Interviewer: The target is an RloB-like protein from Rhizobiaceae.

Target sequence: MPGLTSRKKRPLDRTVETLRDARLIIIATEGSLTEKIYFESFRFTNVQVRVIPSENGKSSPQHVLENAKVYKETFDLGDGDELWLVIDVDRWPAATLSEVAAVTTAKKIGLAVSNPSFELWLALHLDVELPEPVSNEGLITHLRSQLGSYNKHKYDCGAILNGLDRAIERASGLDTSPQHRWPQSVGSRCYKIIQSIRAGRIGPGSA

Starting minibinder: SEELYERRFLAIVERIARRNLSADERERFEREWAAYARRTGDSTAGARFDFLLRFIEEAHRERKARGERQ

In silico complex, binder last:
């Protein structure tokens, strides 16, 4: 690329630099549309969030971790680009979660676990108390009741995102034992992904 | 705003391609992407990113195979 045609680009350098400097956050999940709908709904100007696809028939938690490891080892990502796993407690034995946490720490891959599940993170966005007891089925029923409808493949994510600040506050308040690699009780570390997105955001009209 | 989001995402796709593919590989990527997008009717930045990731993985395997046979 040396010597290519940069002479006429200087009047637009600030705009081009902003576009070229935009961060990429890649999120590995087991292929659930629920997380994809949520995370790919963000429209920040300086951060793009993408849920990576799983290969057909390779959606096990171990395949998701290996896919993320391959991405980390294979791709030369730019400065500020991030790779995260988003995982539910209910899908993994504790020994598996412990192993995943160790690997993600060693490889500097983000880990956001939700206890019991991602639906807890979604429910924290709502301006109502969580159902008691908290269970996967109860969370789904709760979301359906509060939103008018809820389906893992289709839901009103715009309504959810109206409560994003609330969800961050509630999730961080529930995170009373941050030394643990994932929430041992009801809670979600998904708020840390949002904090990372916001930390890298370029303000509107900064040019 | 959707247009700006798409343009920024395409810029990221181009950055990743430049960091991970040779010039010859990028030319092949562009040809194969164009053919894929025509066949599927999906030219979104997201579809292009997914295609790029698969392309890079394959290119990596091809380079490893060549390096083992130098």
């Amino acid at each position: 690329m040396p010597g290519l045609t940069s002479r006429k680009k200087r009047p637009l350098d600030r705009t081009v630099e902003t576009l070229r400097d935009a961060r990429l956050i890649i999120i590995a999940t087991e292929g659930s549309l629920t997380e994809k709908i949520y995370f790919e709904s963000f429209r920040f100007t300086n951060v793009q969030v993408r849920v990576i696809p799983s290969e057909n028939g390779k959606s096990s938690p171990q395949h998701v971790l290996e896919n993320a490891k391959v991405y980390k080892e294979t791709f030369d990502l730019g400065d500020g680009d991030e790779l995260w796993l988003v995982i539910d407690v209910d899908r993994w034995p504790a020994a598996t979660l412990s192993e995943v946490a160790a690997v993600t720490t060693a490889k500097k891959i983000g880990l956001a676990v939700s206890n019991p599940s991602f639906e807890l993170w979604l429910a924290l966005h709502l301006d109502v108390e969580l159902p008691e007891p908290v269970s996967n089925e109860g969370l789904i029923t709760h979301l359906r009741s509060q939103l008018g409808s809820y389906n893992k493949h289709k839901y009103d994510c715009g309504a959810i995102l109206n409560g994003l600040d609330r969800a961050i506050e509630r999730a961080s308040g529930l995170d009373t034992s941050p030394q643990h690699r994932w929430p041992q009780s009801v809670g979600s570390r998904c708020y840390k992904i949002i904090q990372s997105i916001r930390a890298g955001r370029i303000g509107p009209g900064s040019a | 705003s959707e247009e700006l989001y798409e343009r920024r995402f395409l810029a990221i796709v181009e950055r990743i391609a430049r960091r991970n593919l040779s010039a010859d590989e990028r030319e092949r990527f562009e040809r194969e992407w164009a053919a894929y997008a025509r066949r599927t009717g999906d030219s979104t930045a997201g579809a292009r990113f997914d295609f790029l990731l698969r392309f890079i993985e394959e290119a990596h395997r091809e380079r490893k195979a060549r390096g083992e046979r130098q």

All structures and binding effects here are computed, not measured.

The first trial mutates the binder from I to T at position 12 and I to N at position 16. Does predicted binding go down?

Designer: Yes, it goes down. In the binder's first helix, I12 rests against target A22, L24 and Q48, and I16 against L24. The variant has no reliable pose. Polar side chains probably suit this greasy patch poorly, though the two effects can't be separated.

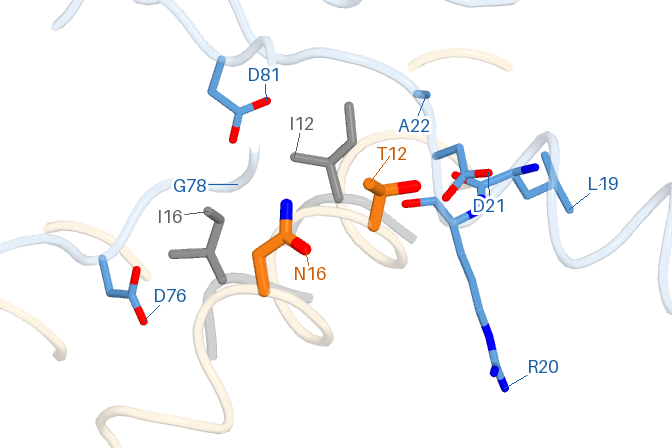
I to T at position 12 and I to N at position 16, overlaid on the earlier pose near target A22 and D76, with old side chains gray, new ones orange and target residues blue. Dashes in these pictures mark polar contacts in a single prediction; the description keeps to bonds found in a majority of the models.

Interviewer: R to A at position 8, with N to Y at position 20: better, worse or a tie?

Designer: Worse, as modelled. Binder A8 loses arginine's hydrogen bonds to the backbone of target T18 and T45. Binder Y20 bonds to the target backbone at E73 and F75 instead of D76, while binder R15 and R19 each lose a backbone bond.

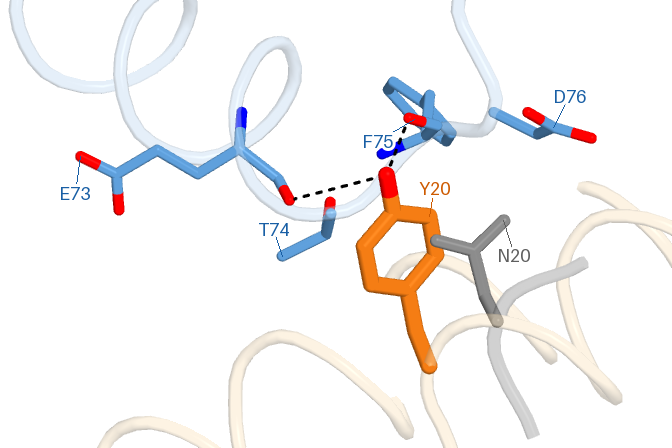
N to Y at position 20, beside target E73, T74, F75 and D76.

Interviewer: What does N to Y at position 20 do to the complex alone?

Designer: It greatly weakens it in the prediction. Binder N20 touches target F75 and hydrogen-bonds to the D76 backbone, whereas tyrosine leaves no dependable pose. The ring may be too bulky, but the contacts don't explain why the double mutation suffers less.

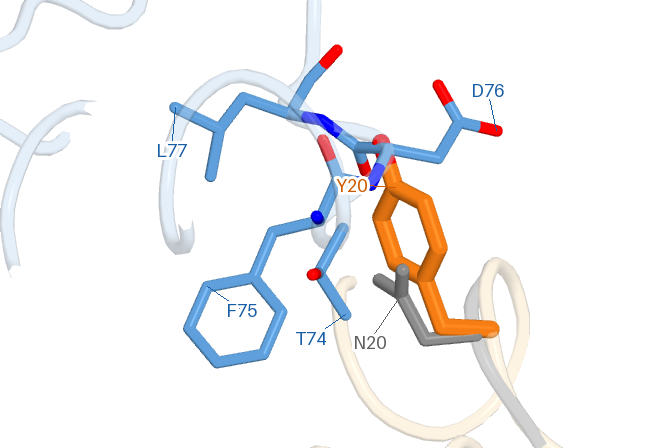
N to Y at position 20, overlaid on the earlier pose near target F75 and D76.

Interviewer: Does binding drop after R to V at position 19?

Designer: No, it is predicted to stay about level, and the starting sequence remains the working design. Valine still touches target D76 but loses the salt bridge to it and the backbone bonds to D76 and L77. Those apparently add little here.

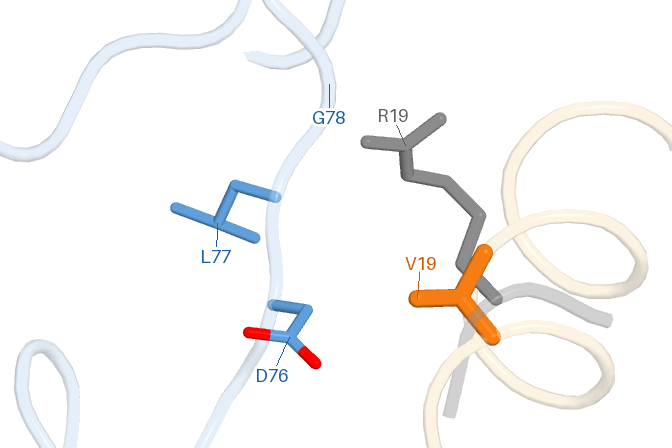
R to V at position 19, beside target D76, L77 and G78.

Interviewer: How would you tag N to D at position 20 with L to T at position 53?

Designer: Far worse by prediction, with no trustworthy pose. Aspartate puts negative charge beside target D76, and threonine shortens a third-helix side chain that lay against target Y71 and F75. Either could be responsible.

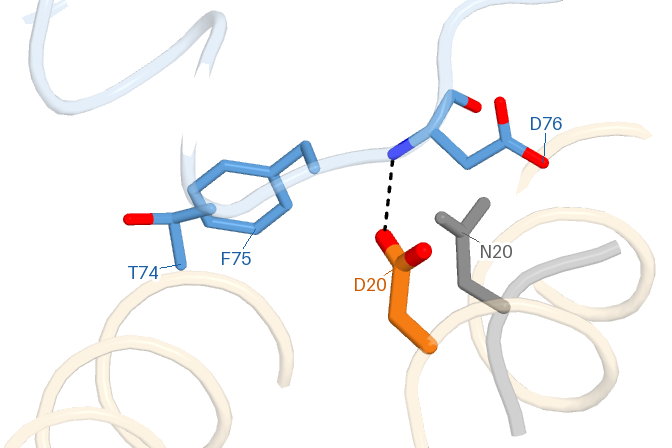
N to D at position 20, beside target T74, F75 and D76.

Interviewer: What does Y to D at position 5 do to binding strength?

Designer: It weakens predicted binding. Binder Y5 leans on target R43 and Q48, while aspartate makes no lasting contact, probably for lack of reach. Binder R15 also loses its bond to the target A22 backbone.

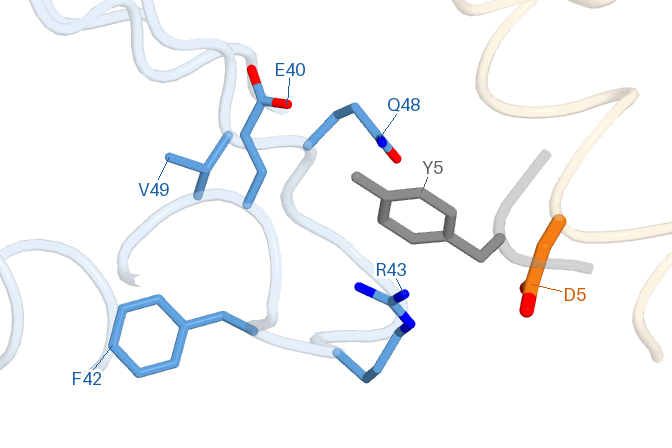
Y to D at position 5, near target E40, R43 and Q48.

Interviewer: Does predicted binding fall with F to D at position 49?

Designer: Yes, steeply. Binder F49 covers target L24 and R50, and the variant cannot be placed with confidence. Burying a negative charge beside leucine may cost more than the nearby arginine repays.

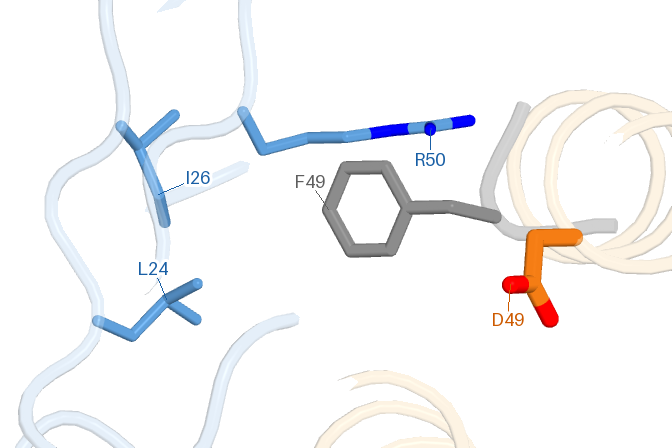
F to D at position 49, near target L24, I26 and R50.

Interviewer: Better, worse or tied for F to Q at position 9 with I to F at position 16?

Designer: Better in the model, so this becomes the working design. Binder Q9 trades ring contacts with target Q48 and R50 for hydrogen bonds to Q48. Binder F16 extends beyond target L24 to R50, Y71 and F75, plausibly filling that patch more fully. The pose shifts too, and neither mutation can take sole credit.

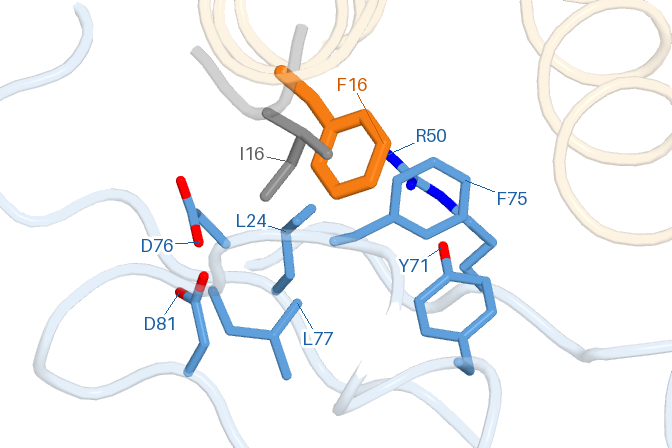
I to F at position 16, among target L24, R50, Y71 and F75.

Interviewer: What do A to L at position 11 and I to Q at position 12 do to the complex?

Designer: They are predicted to weaken it. Binder L11 loses alanine's contact with target L19. Binder Q12 keeps target A22 but exchanges L19 and Q48 for D21. Reduced hydrophobic packing may outweigh a new salt bridge between binder R15 and target D21.

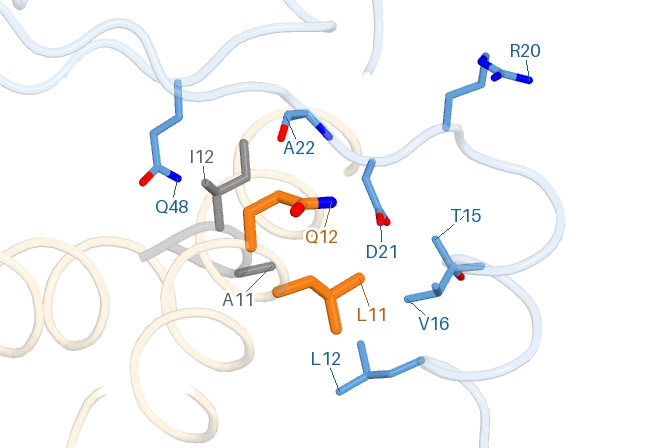
A to L at position 11 and I to Q at position 12, near target D21, A22 and Q48.

Interviewer: Is binding lower after F to R at position 16?

Designer: Yes, predicted binding is far lower. In a different pose, arginine bonds to the target D76 backbone and pairs with D81. That seems a poor substitute for the ring's packing against target L24, R50, Y71 and F75.

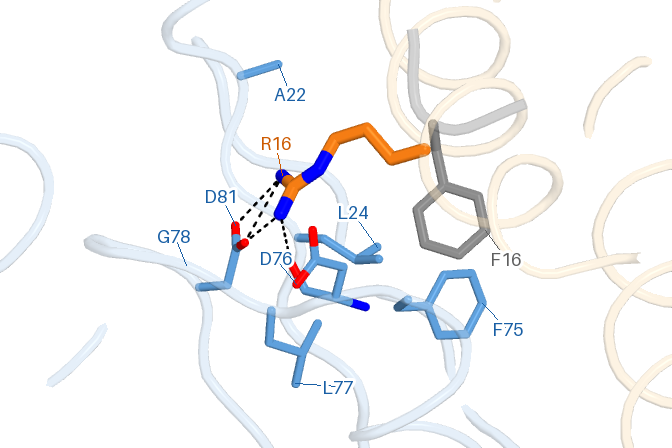
F to R at position 16, near target L24, F75, D76 and D81.

Interviewer: Which tag fits F to Y at position 16 with H to M at position 60?

Designer: Far worse, as computed, and no convincing pose emerges. Both original residues touch target Y71 and F75. The added hydroxyl may be hard to bury, or methionine may fit less well than histidine; this trial can't tell which.

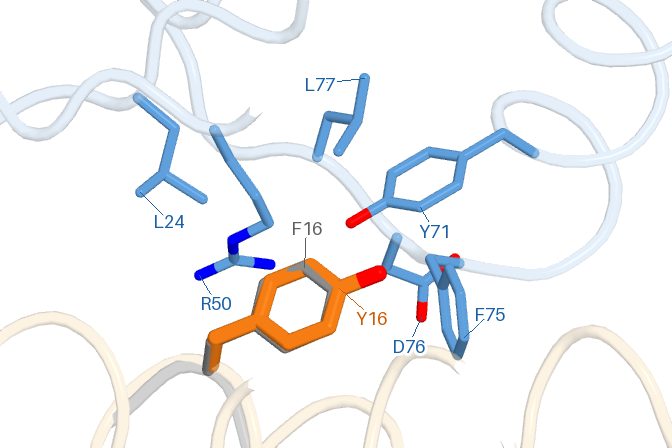
F to Y at position 16, overlaid on the earlier pose near target L24, Y71 and F75.

Interviewer: How does E to V at position 57 affect the complex?

Designer: It sharply weakens the modelled complex, leaving the pose uncertain. Binder E57 only grazes target K36 and V51, so the contacts don't account for so large a loss.

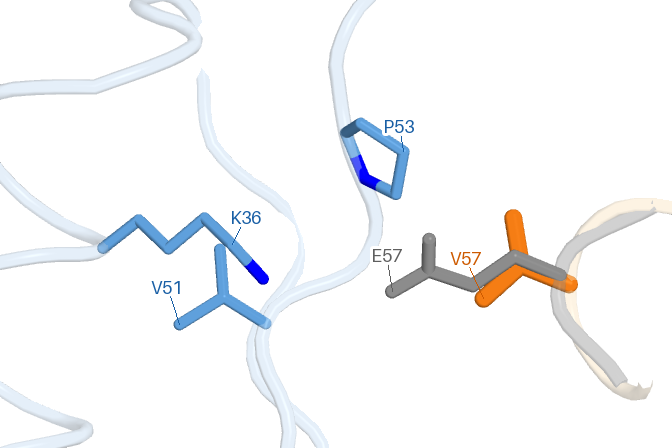
E to V at position 57, overlaid on the earlier pose near target K36, V51 and P53.

Interviewer: Does predicted binding decline with I to F at position 12 and F to D at position 16?

Designer: Yes, by a lot, and no pose is reliable. A ring may crowd the spot where binder I12 meets target L19, A22 and Q48, while aspartate brings charge to the patch around target L24 and F75.

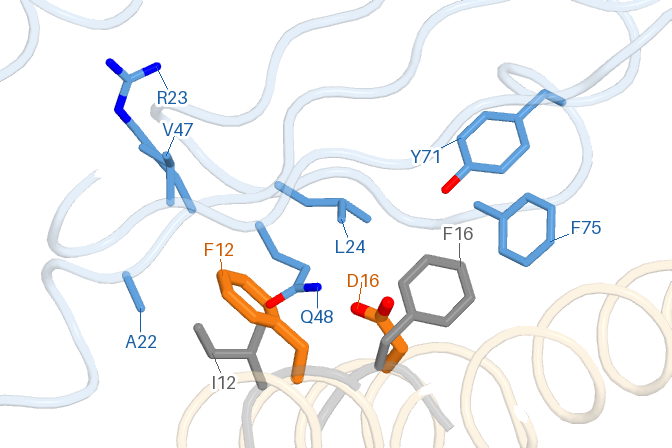
I to F at position 12 and F to D at position 16, near target A22, L24, Q48 and F75.

Interviewer: Is V to R at position 13 better, worse or a tie?

Designer: Better by prediction, and it joins the working design. Valine only brushes target Q48 and R50, whereas the longer arginine lies against Q48. The pose shifts, bringing binder Y5 onto target F44 and T45 and letting binder Q9 bond to the F44 backbone. Some packing elsewhere is lost, but the benefit may partly come from this repositioning.

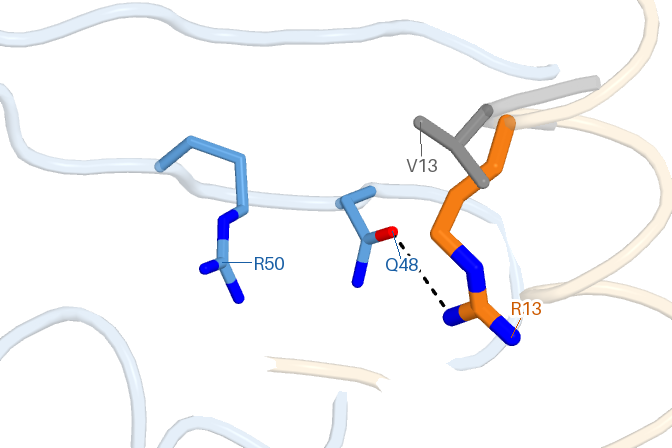
V to R at position 13, beside target Q48 and R50.

Interviewer: What happens to binding strength with R to K at position 13 and L to Y at position 53?

Designer: It is predicted to weaken greatly. Lysine hardly reaches target Q48. Leucine touched target I52 and F75; tyrosine touches R50, Y71 and F75 and hydrogen-bonds to Y71. However, binder Q9 and G46 lose hydrogen bonds to the target, so a local gain may be disturbing the wider fit.

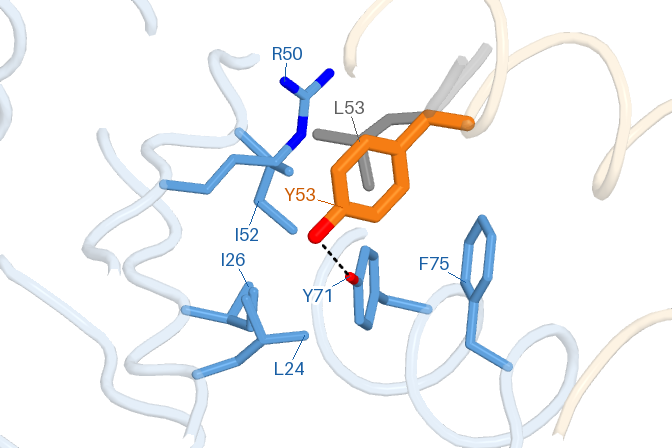
L to Y at position 53, among target R50, I52, Y71 and F75.

Interviewer: Does binding go down after F to T at position 49?

Designer: No, predicted binding goes up, and the working design keeps this mutation. Threonine gives up target L24, stays against Q48 and R50, and adds a hydrogen bond to Q48. Binder I12 now reaches target L24 and N46, and binder F16 reaches L77. A small, neutral polar group seems to fit where charged aspartate, in an earlier design, did not.

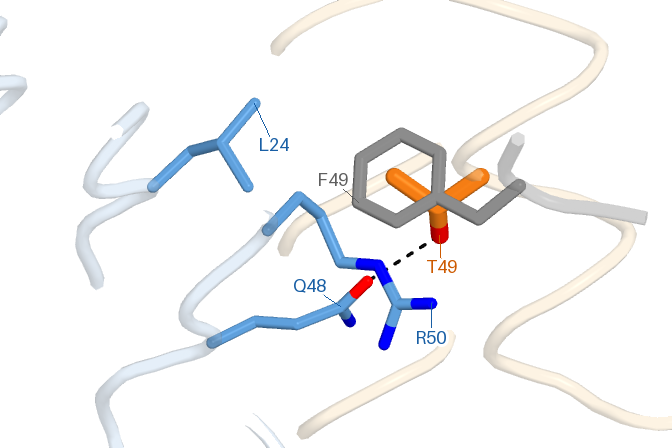
F to T at position 49, beside target L24, Q48 and R50.

Interviewer: How would you tag R to E at position 19?

Designer: Far worse in the model, with no settled pose. Binder R19 lies along target D76, L77 and G78 and forms a salt bridge with D76. Since valine was tolerated earlier, repulsion from D76 is a likelier cause than losing arginine.

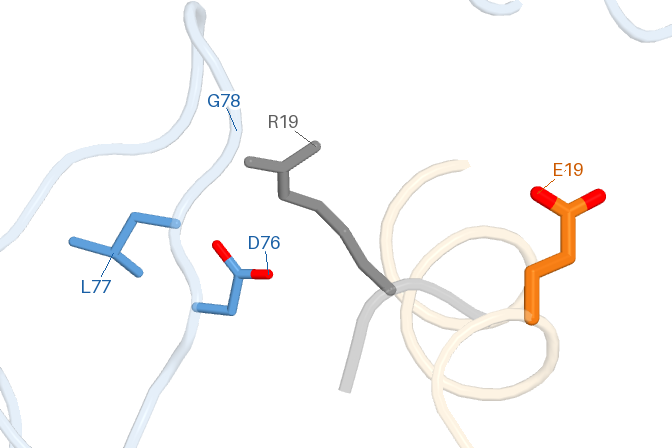
R to E at position 19, overlaid on the earlier pose near target D76, L77 and G78.

Interviewer: What does A to L at position 11 do by itself?

Designer: Nothing notable to predicted binding, so it isn't kept. Neither side chain holds a steady contact with the target. That points to binder Q12 as the problem in the earlier pair, although the working design has changed since.

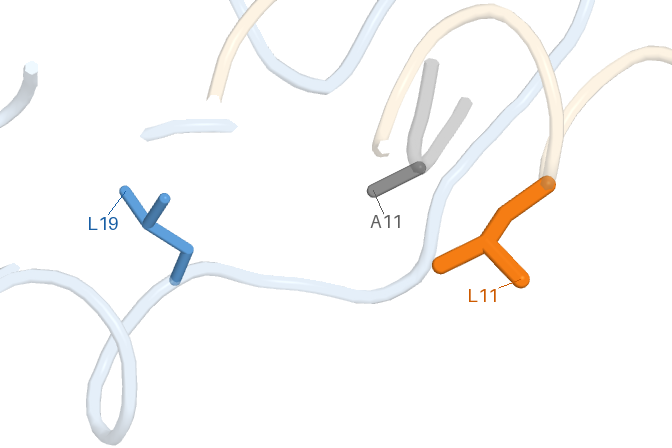
A to L at position 11, near target L19.

Interviewer: Which design ranks highest overall?

Designer: The one with F to Q at position 9, V to R at position 13, I to F at position 16 and F to T at position 49. It is predicted to bind far better than the start, with a confidently modelled interface.

Its sequence is: SEELYERRQLAIRERFARRNLSADERERFEREWAAYARRTGDSTAGARTDFLLRFIEEAHRERKARGERQ

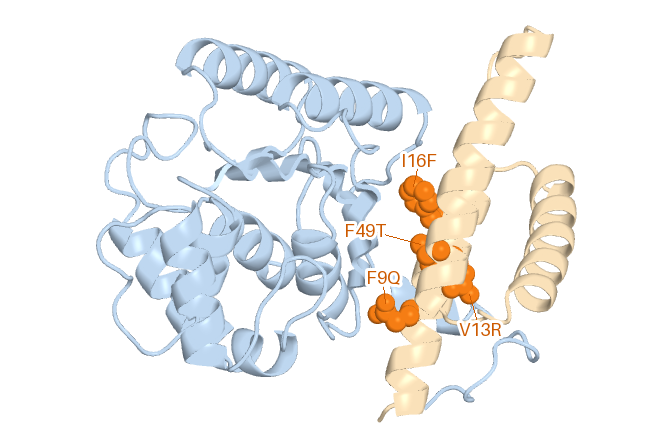
The final complex, with the target pale blue, the binder pale orange and side chains that differ from the start as orange spheres.

Interviewer: What does this target want from a binder?

Designer: The predictions favor a hydrophobic center, with binder I12 against target A22 and L24, binder F16 against L24, F75 and L77, and binder L53 against I26 and F75. Beside it, they favor neutral hydrogen-bonding partners for target Q48, supplied by binder Q9 and T49. Around the binder's edges, they prefer tyrosine at 5, arginine at 13, compact asparagine at 20 and glutamate at 57. Position 11 tolerates leucine, and 19 tolerates valine in the starting design.

They argue against negative charge at binder positions 5, 19 and 49, arginine at 16 and tyrosine at 20. Polar or bulky replacements at 12 and 53 also look unfavorable, though that evidence comes only from paired mutations.